The target is a DRBM domain-containing protein from Rotaria.

Target sequence: MQQASPIKVINDLARRNKIFVEYRLEKESGPAHAKIYTVRLYVGDKDYVGTERSIKLAQRAAAQLALDDHRNLLITNNYDQDISQTNGKIYS

Starting antibody Fv, numbered sequentially along each chain: VH: QVQLVQSGAEVKKPGASVKVSCETSGYDFTKDVISWVRQAPGHGLEWMGWIVVYGGRTNYAQKLQGRVTMTTDTSTSTAYMELRSLRSDDTAVYYCARVDRVDRVLAYWGQGTLVTVSS VL: DIQMTQSPSSVSASVGDRVTITCRASQGIDDYLAWFQHKPGKAPKLLIYAADNLQSGVPSRFSGSGSGTDFTLTISSLQPEDFATYYCQQYFLTPYTFGQGTRLEIK

Predicted structure:
Amino acid sequence: MQQASPIKVINDLARRNKIFVEYRLEKESGPAHAKIYTVRLYVGDKDYVGTERSIKLAQRAAAQLALDDHRNLLITNNYDQDISQTNGKIYS
Amino acid sequence: QVQLVQSGAEVKKPGASVKVSCETSGYDFTKDVISWVRQAPGHGLEWMGWIVVYGGRTNYAQKLQGRVTMTTDTSTSTAYMELRSLRSDDTAVYYCARVDRVDRVLAYWGQGTLVTVSS
Amino acid sequence: DIQMTQSPSSVSASVGDRVTITCRASQGIDDYLAWFQHKPGKAPKLLIYAADNLQSGVPSRFSGSGSGTDFTLTISSLQPEDFATYYCQQYFLTPYTFGQGTRLEIK
Repeated sequence: MQQASPIKVINDLARRNKIFVEYRLEKESGPAHAKIYTVRLYVGDKDYVGTERSIKLAQRAAAQLALDDHRNLLITNNYDQDISQTNGKIYS
Repeated sequence: QVQLVQSGAEVKKPGASVKVSCETSGYDFTKDVISWVRQAPGHGLEWMGWIVVYGGRTNYAQKLQGRVTMTTDTSTSTAYMELRSLRSDDTAVYYCARVDRVDRVLAYWGQGTLVTVSS
Repeated sequence: DIQMTQSPSSVSASVGDRVTITCRASQGIDDYLAWFQHKPGKAPKLLIYAADNLQSGVPSRFSGSGSGTDFTLTISSLQPEDFATYYCQQYFLTPYTFGQGTRLEIK
């Protein structure tokens, strides 16, 4: 079985539902040898925050939160989506 | 066909403001994201930020935070970028670009607007 | 910010040559890498996205490769219209950042 990155899963889910996704590096803090990074993920109007020791880990953490919340994320943003051909299985 | 047409060249004094327009056509502007990119003479491309038309959410490059405002007018399908407190190193060609909503790439660009800041 | 470093800064080549330009990201960006061609007086033109996907309308002599931190743009047989400055750009997260550019000149 393929290991799916939360980043890839969220990006694919948003793409299929035509929801714009943005990862924003919001903050870098701490000394040079122990930097902490905060990444904010917007999925449409919803946002999720990850804070980790690398940019990619912070992105992954934010994406995991969005994935855990994916039902609410799609409901909140569906008014922008053209789903005329959906058969009720748009949520993964 | 997607088109982005920008306002004409501007000459400004240090301390002034400039507002560049980007009129769009050929797609649904209300579902769009418009990015701004500039290039100073002898330098490379610099991402300035973007605006998500629906809802008006902006994202500005940190070095420009506090000096830049990006807005839209959906009735004319036009995006605007205003840069305040101009300095000589703000002299550049300013581009608007449409962010592909699916792939997030800068696929379509305006023709560019030269802004010259000189005393 | 994720820094993008291109090599070389400039290259002098003849029509028909194979040209290779490299781009290195300061942190992993998976395949969220685009290549642009920029000529004076014109808007930048998207050539490659997702590291190796050719944009519609771009000649097949352009190709991209790489993932993670190291990326390459190749022009297999240089044409007169290919003399320009080339930029890589990461779109993994904002702020989006560009490489410093590679100027491709006629020898």

All structures and outcomes described here are computed predictions, and none has been checked by experiment.

The first step paired heavy-chain R104K with light-chain Y32L, and predicted binding was far weaker. In CDR-H3, lysine lay against the target's Phe20 as arginine had, and added a hydrogen bond to the backbone of target Val21. In CDR-L1, leucine had no hydroxyl to replace tyrosine's hydrogen bond with target Asn11 and found no lasting contact. That loss may have outweighed the gain, though either mutation could have been responsible.

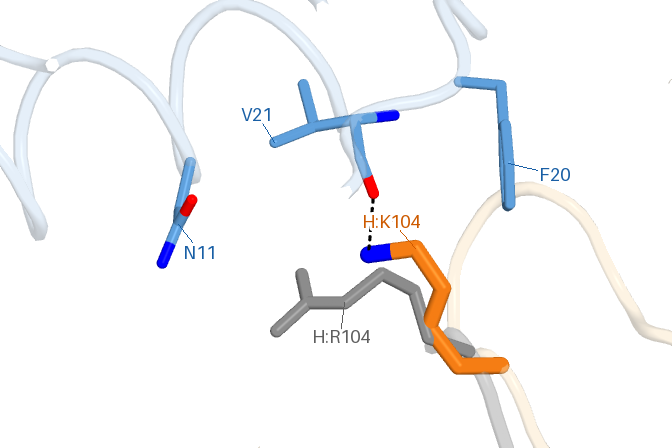
Heavy-chain R104K, with the old side chain in gray, the new one in orange, and target Asn11, Phe20 and Val21 in blue. Only one of the repeated predictions is pictured each time, with dashes for its possible hydrogen bonds; the text counts only contacts that most of the models share.

Heavy-chain T58L/N59E, in CDR-H2, scored far below the starting design. The backbone of Thr58 had hydrogen-bonded to target Arg24, while Asn59 rested against that arginine and hydrogen-bonded to target Glu22. The mutant could not be placed reliably on the target, so its contacts are unknown. One plausible problem was putting a negative charge beside Glu22.

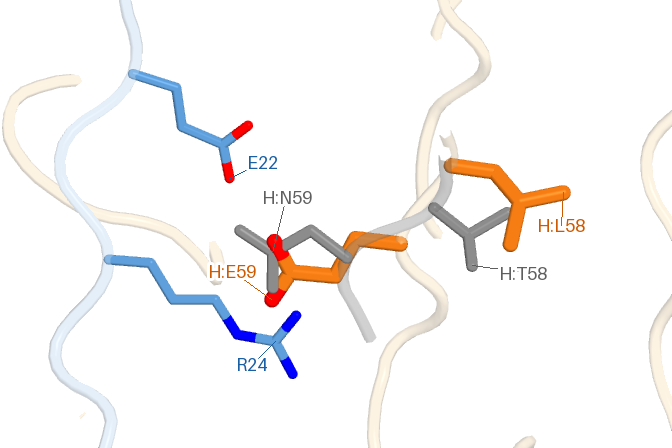
Heavy-chain T58L/N59E with target Glu22 and Arg24.

Light-chain D30Y made a much poorer predicted binder. It removed the CDR-L1 aspartate that formed a salt bridge with target Lys56, but without a dependable structure of the mutant complex, the cause of the drop remained uncertain. The starting sequence stayed the working design.

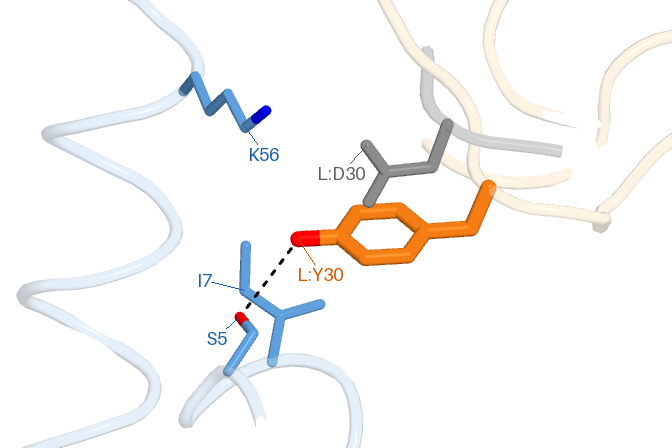
Light-chain D30Y with target Ser5, Ile7 and Lys56.

With heavy-chain D32G/R101V, predicted binding was stronger. Position 32, in CDR-H1, had no consistent target contact before or after. In CDR-H3, Arg101 had touched target Lys18 and Phe20 and hydrogen-bonded to the Lys18 backbone, whereas valine kept only the Phe20 contact. Elsewhere, light-chain Phe92 gained contact with target Ile55. Removing a positive charge beside a lysine may have helped, but the mutations were not tried separately. Both entered the working design.

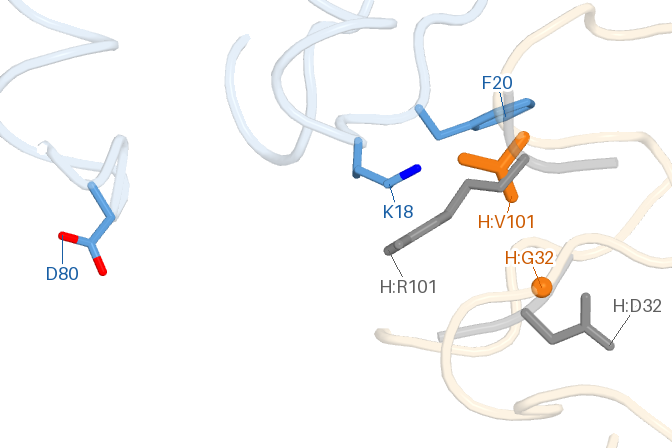
Heavy-chain D32G/R101V with target Lys18, Phe20 and Asp80.

Next came heavy-chain W50F/R104L, which scored below the working design. Phenylalanine retained tryptophan's CDR-H2 contacts with target Phe20 and Glu22, and leucine, like arginine, met Phe20. The differences appeared farther away: light-chain Asp1 and Ile2 lost touch with target Glu28 and Ile55, while light-chain Leu93 and Thr94 gained contacts with target Gln59 and Glu22. These mixed shifts offered no clear explanation.

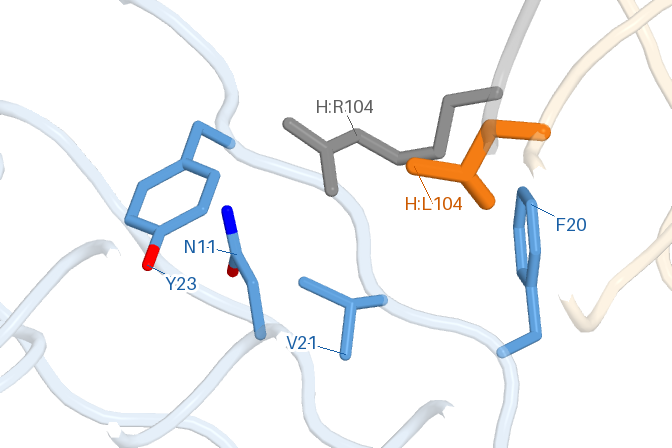
Heavy-chain R104L with target Asn11, Phe20, Val21 and Tyr23.

Heavy-chain V102S gave a better predicted binder and was carried forward. This CDR-H3 position sat against target Arg15 with either residue, so the contacts alone did not account for the gain. A small polar side chain may simply be a more comfortable neighbor for a charged arginine than a hydrophobic one.

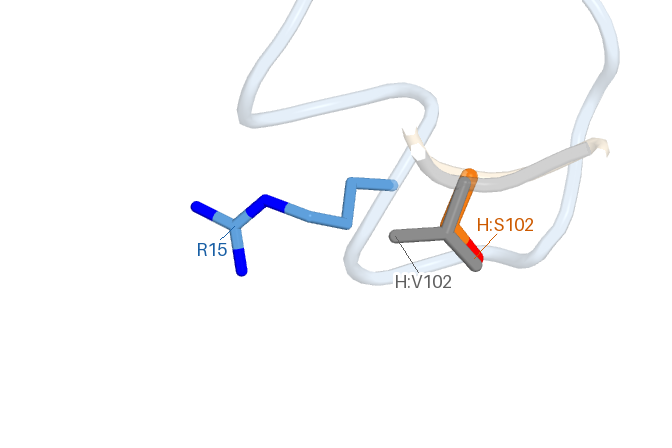
Heavy-chain V102S with target Arg15.

Combining heavy-chain R57S with light-chain F92W left predicted binding far weaker. Arg57, in CDR-H2, had formed a salt bridge with target Glu22, leaned on Tyr42 and hydrogen-bonded to the Gly44 backbone, despite lying near the target's positive Arg24. Phe92, in CDR-L3, had nestled among target Ile7, Ile55, Lys56 and Gln59, its backbone hydrogen-bonding to Gln59. No trustworthy binding arrangement emerged for the mutant. Serine's lack of reach and charge, tryptophan's bulk, or both could have been the cause.

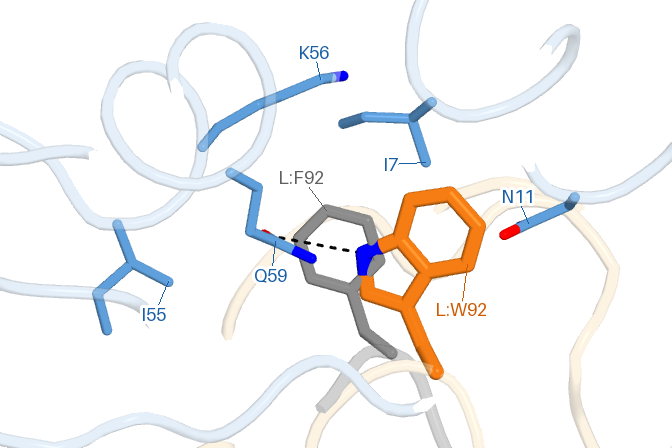
Light-chain F92W with target Ile7, Ile55, Lys56 and Gln59.

Light-chain F92M/T94A, both in CDR-L3, scored far below the working design. Of phenylalanine's partners, methionine kept only target Lys56. Thr94 had made backbone-to-backbone hydrogen bonds with target Tyr23 and Leu25, plus a side-chain bond to the Tyr23 backbone, but alanine merely grazed Tyr23. Light-chain Asp1 and Ile2 also lost their contacts. Since alanine has the same backbone groups as threonine, the original side chains may have been holding the loop in position to pair with the target strand.

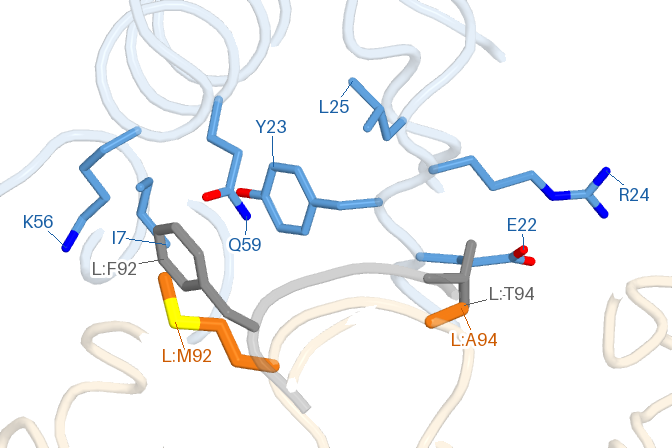
Light-chain F92M/T94A with target residues including Tyr23, Leu25, Lys56 and Gln59.

The following step, light-chain Y32L/F92I, produced a poorer predicted binder. Leucine again gave up the hydrogen bond to target Asn11. Isoleucine touched only target Gln59, without the backbone hydrogen bond that Phe92 had made. Both substitutions traded an aromatic ring for a shorter, branched side chain, suggesting that hydrophobicity could not make up for lost reach and shape.

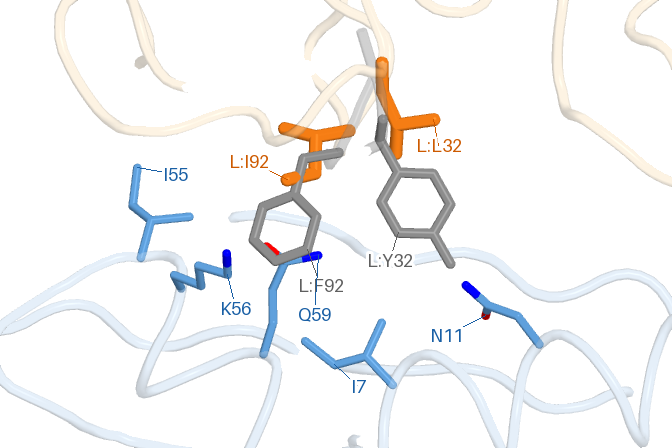
Light-chain Y32L/F92I with target Ile7, Asn11, Ile55, Lys56 and Gln59.

After heavy-chain V33N/N59V, predicted binding was much weaker. Position 33, in CDR-H1, still met target Phe20, but now offered the ring a polar amide. Valine at 59 stayed against target Arg24 yet could not supply asparagine's hydrogen bond to Glu22. Heavy-chain Arg57 and light-chain Asp1 also lost hydrogen bonds, to target Gly44 and Glu28, and new packing elsewhere apparently did not compensate.

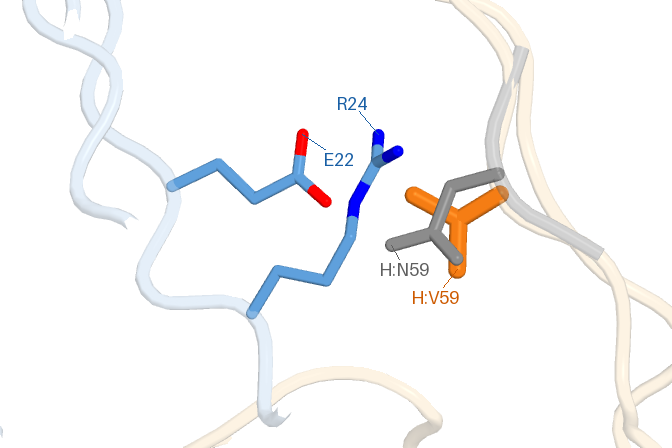
Heavy-chain N59V with target Glu22 and Arg24.

At the same positions, heavy-chain V33F/N59Y scored far below the working design. The new rings preserved contact with target Phe20 and Arg24, respectively, but the hydrogen bond from position 59 to target Glu22 vanished again, although light-chain Thr94 picked one up. Heavy-chain Val99 and Arg104 came away from Phe20, and heavy-chain Arg57 lost its bond to target Gly44. The larger side chains may have crowded out their neighbors.

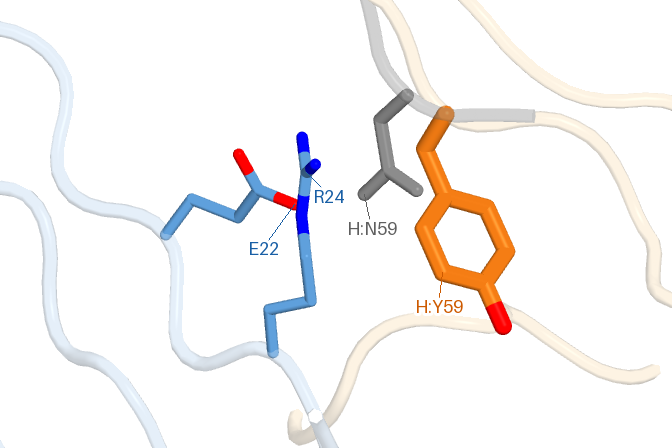
Heavy-chain N59Y with target Glu22 and Arg24.

Light-chain L93V scored above the working design and became part of it. Leucine, in CDR-L3, had contacted target Tyr23, Leu25, Val39 and Ile55; valine exchanged Val39 for Arg24 and kept the rest. Heavy-chain Asn59 also settled against target Glu22, and light-chain Asp30 against target Lys56. Valine is shorter and favors an extended backbone, which may have allowed a closer fit along the target strand.

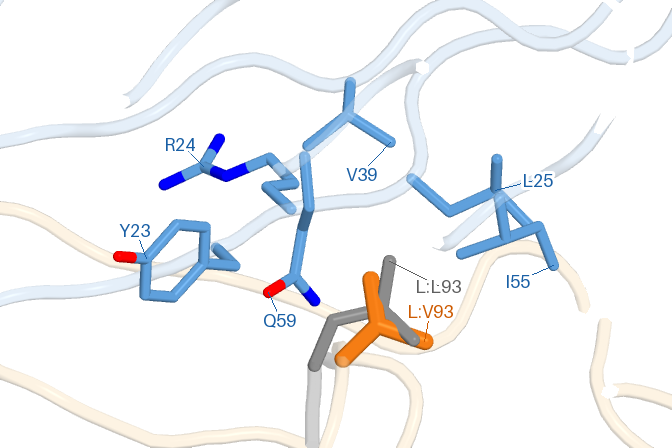
Light-chain L93V with target Tyr23, Arg24, Leu25, Val39 and Ile55.

Light-chain D30Y was then tried on this updated design, and predicted binding was essentially unchanged. Tyrosine gave up the salt bridge to target Lys56 but still lay against that lysine. The same mutation had been very costly in the starting sequence, so its effect seemed to depend on the rest of the antibody. The working design kept aspartate.

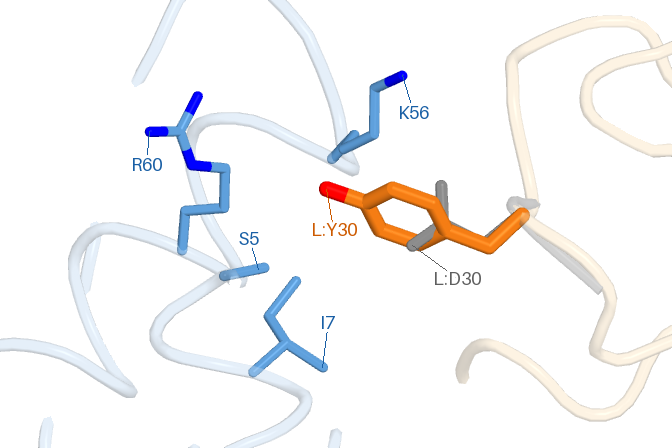
Light-chain D30Y with target Ser5, Ile7, Lys56 and Arg60.

With light-chain F92Y, predicted binding was weaker. Tyrosine preserved the contacts with target Ile55, Lys56 and Gln59, including the backbone hydrogen bond, but lost Ile7. Light-chain Asp30 also stopped packing against Lys56. The only addition was a hydroxyl, which may have been a poor fit near the target's hydrophobic Ile7.

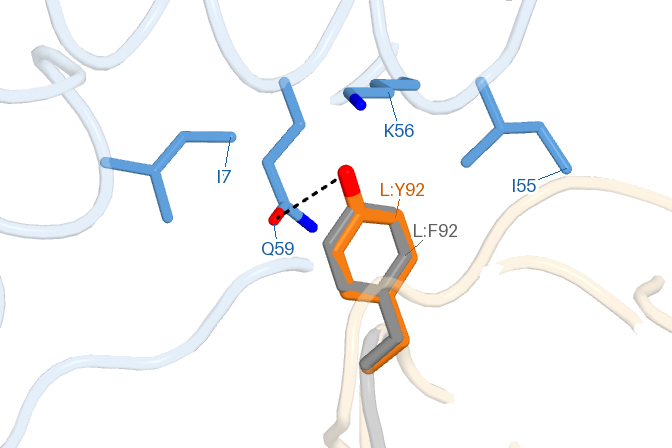
Light-chain F92Y with target Ile7, Ile55, Lys56 and Gln59.

Heavy-chain K31H together with light-chain Q27L yielded a far poorer predicted binder. Neither residue at position 31, in CDR-H1, engaged the target consistently. In CDR-L1, Gln27 had touched target Ile55 and hydrogen-bonded to its backbone and to target Tyr37; leucine touched both residues but bonded to neither. Light-chain Phe92, Val93 and Thr94 also shed some contacts. Losing the glutamine amide is a plausible cause, though it was not tested alone.

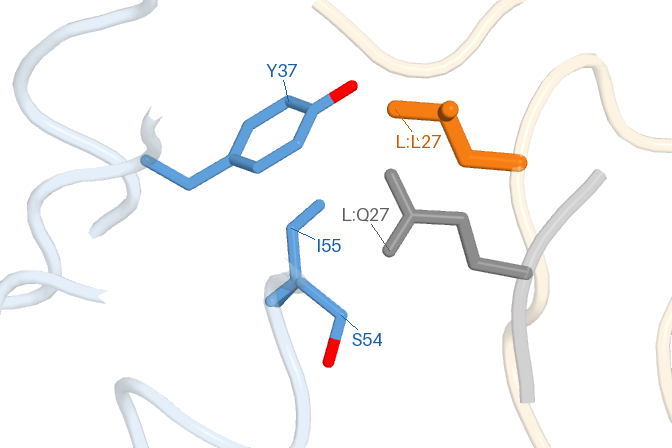
Light-chain Q27L with target Tyr37, Ser54 and Ile55.

The best design overall carried heavy-chain D32G/R101V/V102S and light-chain L93V. Its predicted binding was far stronger than that of the starting antibody, and its interface was modelled with confidence.

Final sequence: VH: QVQLVQSGAEVKKPGASVKVSCETSGYDFTKGVISWVRQAPGHGLEWMGWIVVYGGRTNYAQKLQGRVTMTTDTSTSTAYMELRSLRSDDTAVYYCARVDVSDRVLAYWGQGTLVTVSS VL: DIQMTQSPSSVSASVGDRVTITCRASQGIDDYLAWFQHKPGKAPKLLIYAADNLQSGVPSRFSGSGSGTDFTLTISSLQPEDFATYYCQQYFVTPYTFGQGTRLEIK

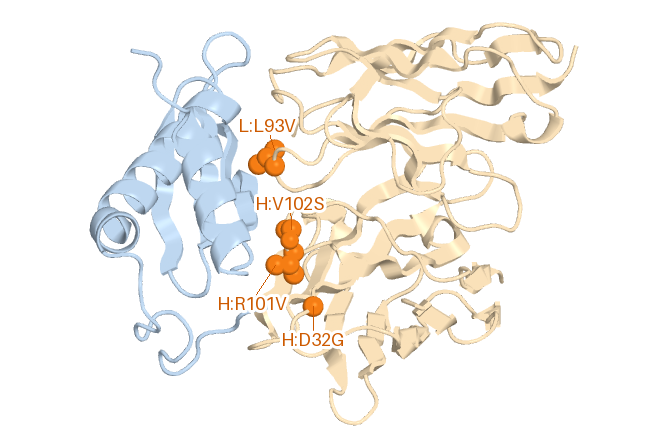
The final complex, with the target in pale blue, the antibody in pale orange and side chains that differ from the start as orange spheres.

For this target, the predictions favored a binder that surrounds Phe20 and follows the adjoining strand with well-matched polar groups. Heavy-chain Val33, Trp50, Val52, Val99, Val101 and Arg104 made a largely hydrophobic seat for Phe20, heavy-chain Arg57 and Asn59 offered target Glu22 a positive charge and a hydrogen bond donor, and light-chain Thr94 paired with the backbone of target Tyr23 and Leu25. Against the target's helices, light-chain Phe92 supplied a nonpolar ring, while light-chain Gln27 and Tyr32 supplied hydrogen bonds.

The clearest predicted preferences came from single mutations: small, polar serine over valine at heavy-chain 102, compact valine over leucine at light-chain 93, and phenylalanine over tyrosine at light-chain 92. The paired mutations argued, less conclusively, against adding bulk around target Phe20, placing an acid beside target Glu22, or exchanging hydrogen-bonding side chains for purely hydrophobic ones at heavy-chain 59 and light-chain 27, 32 and 94.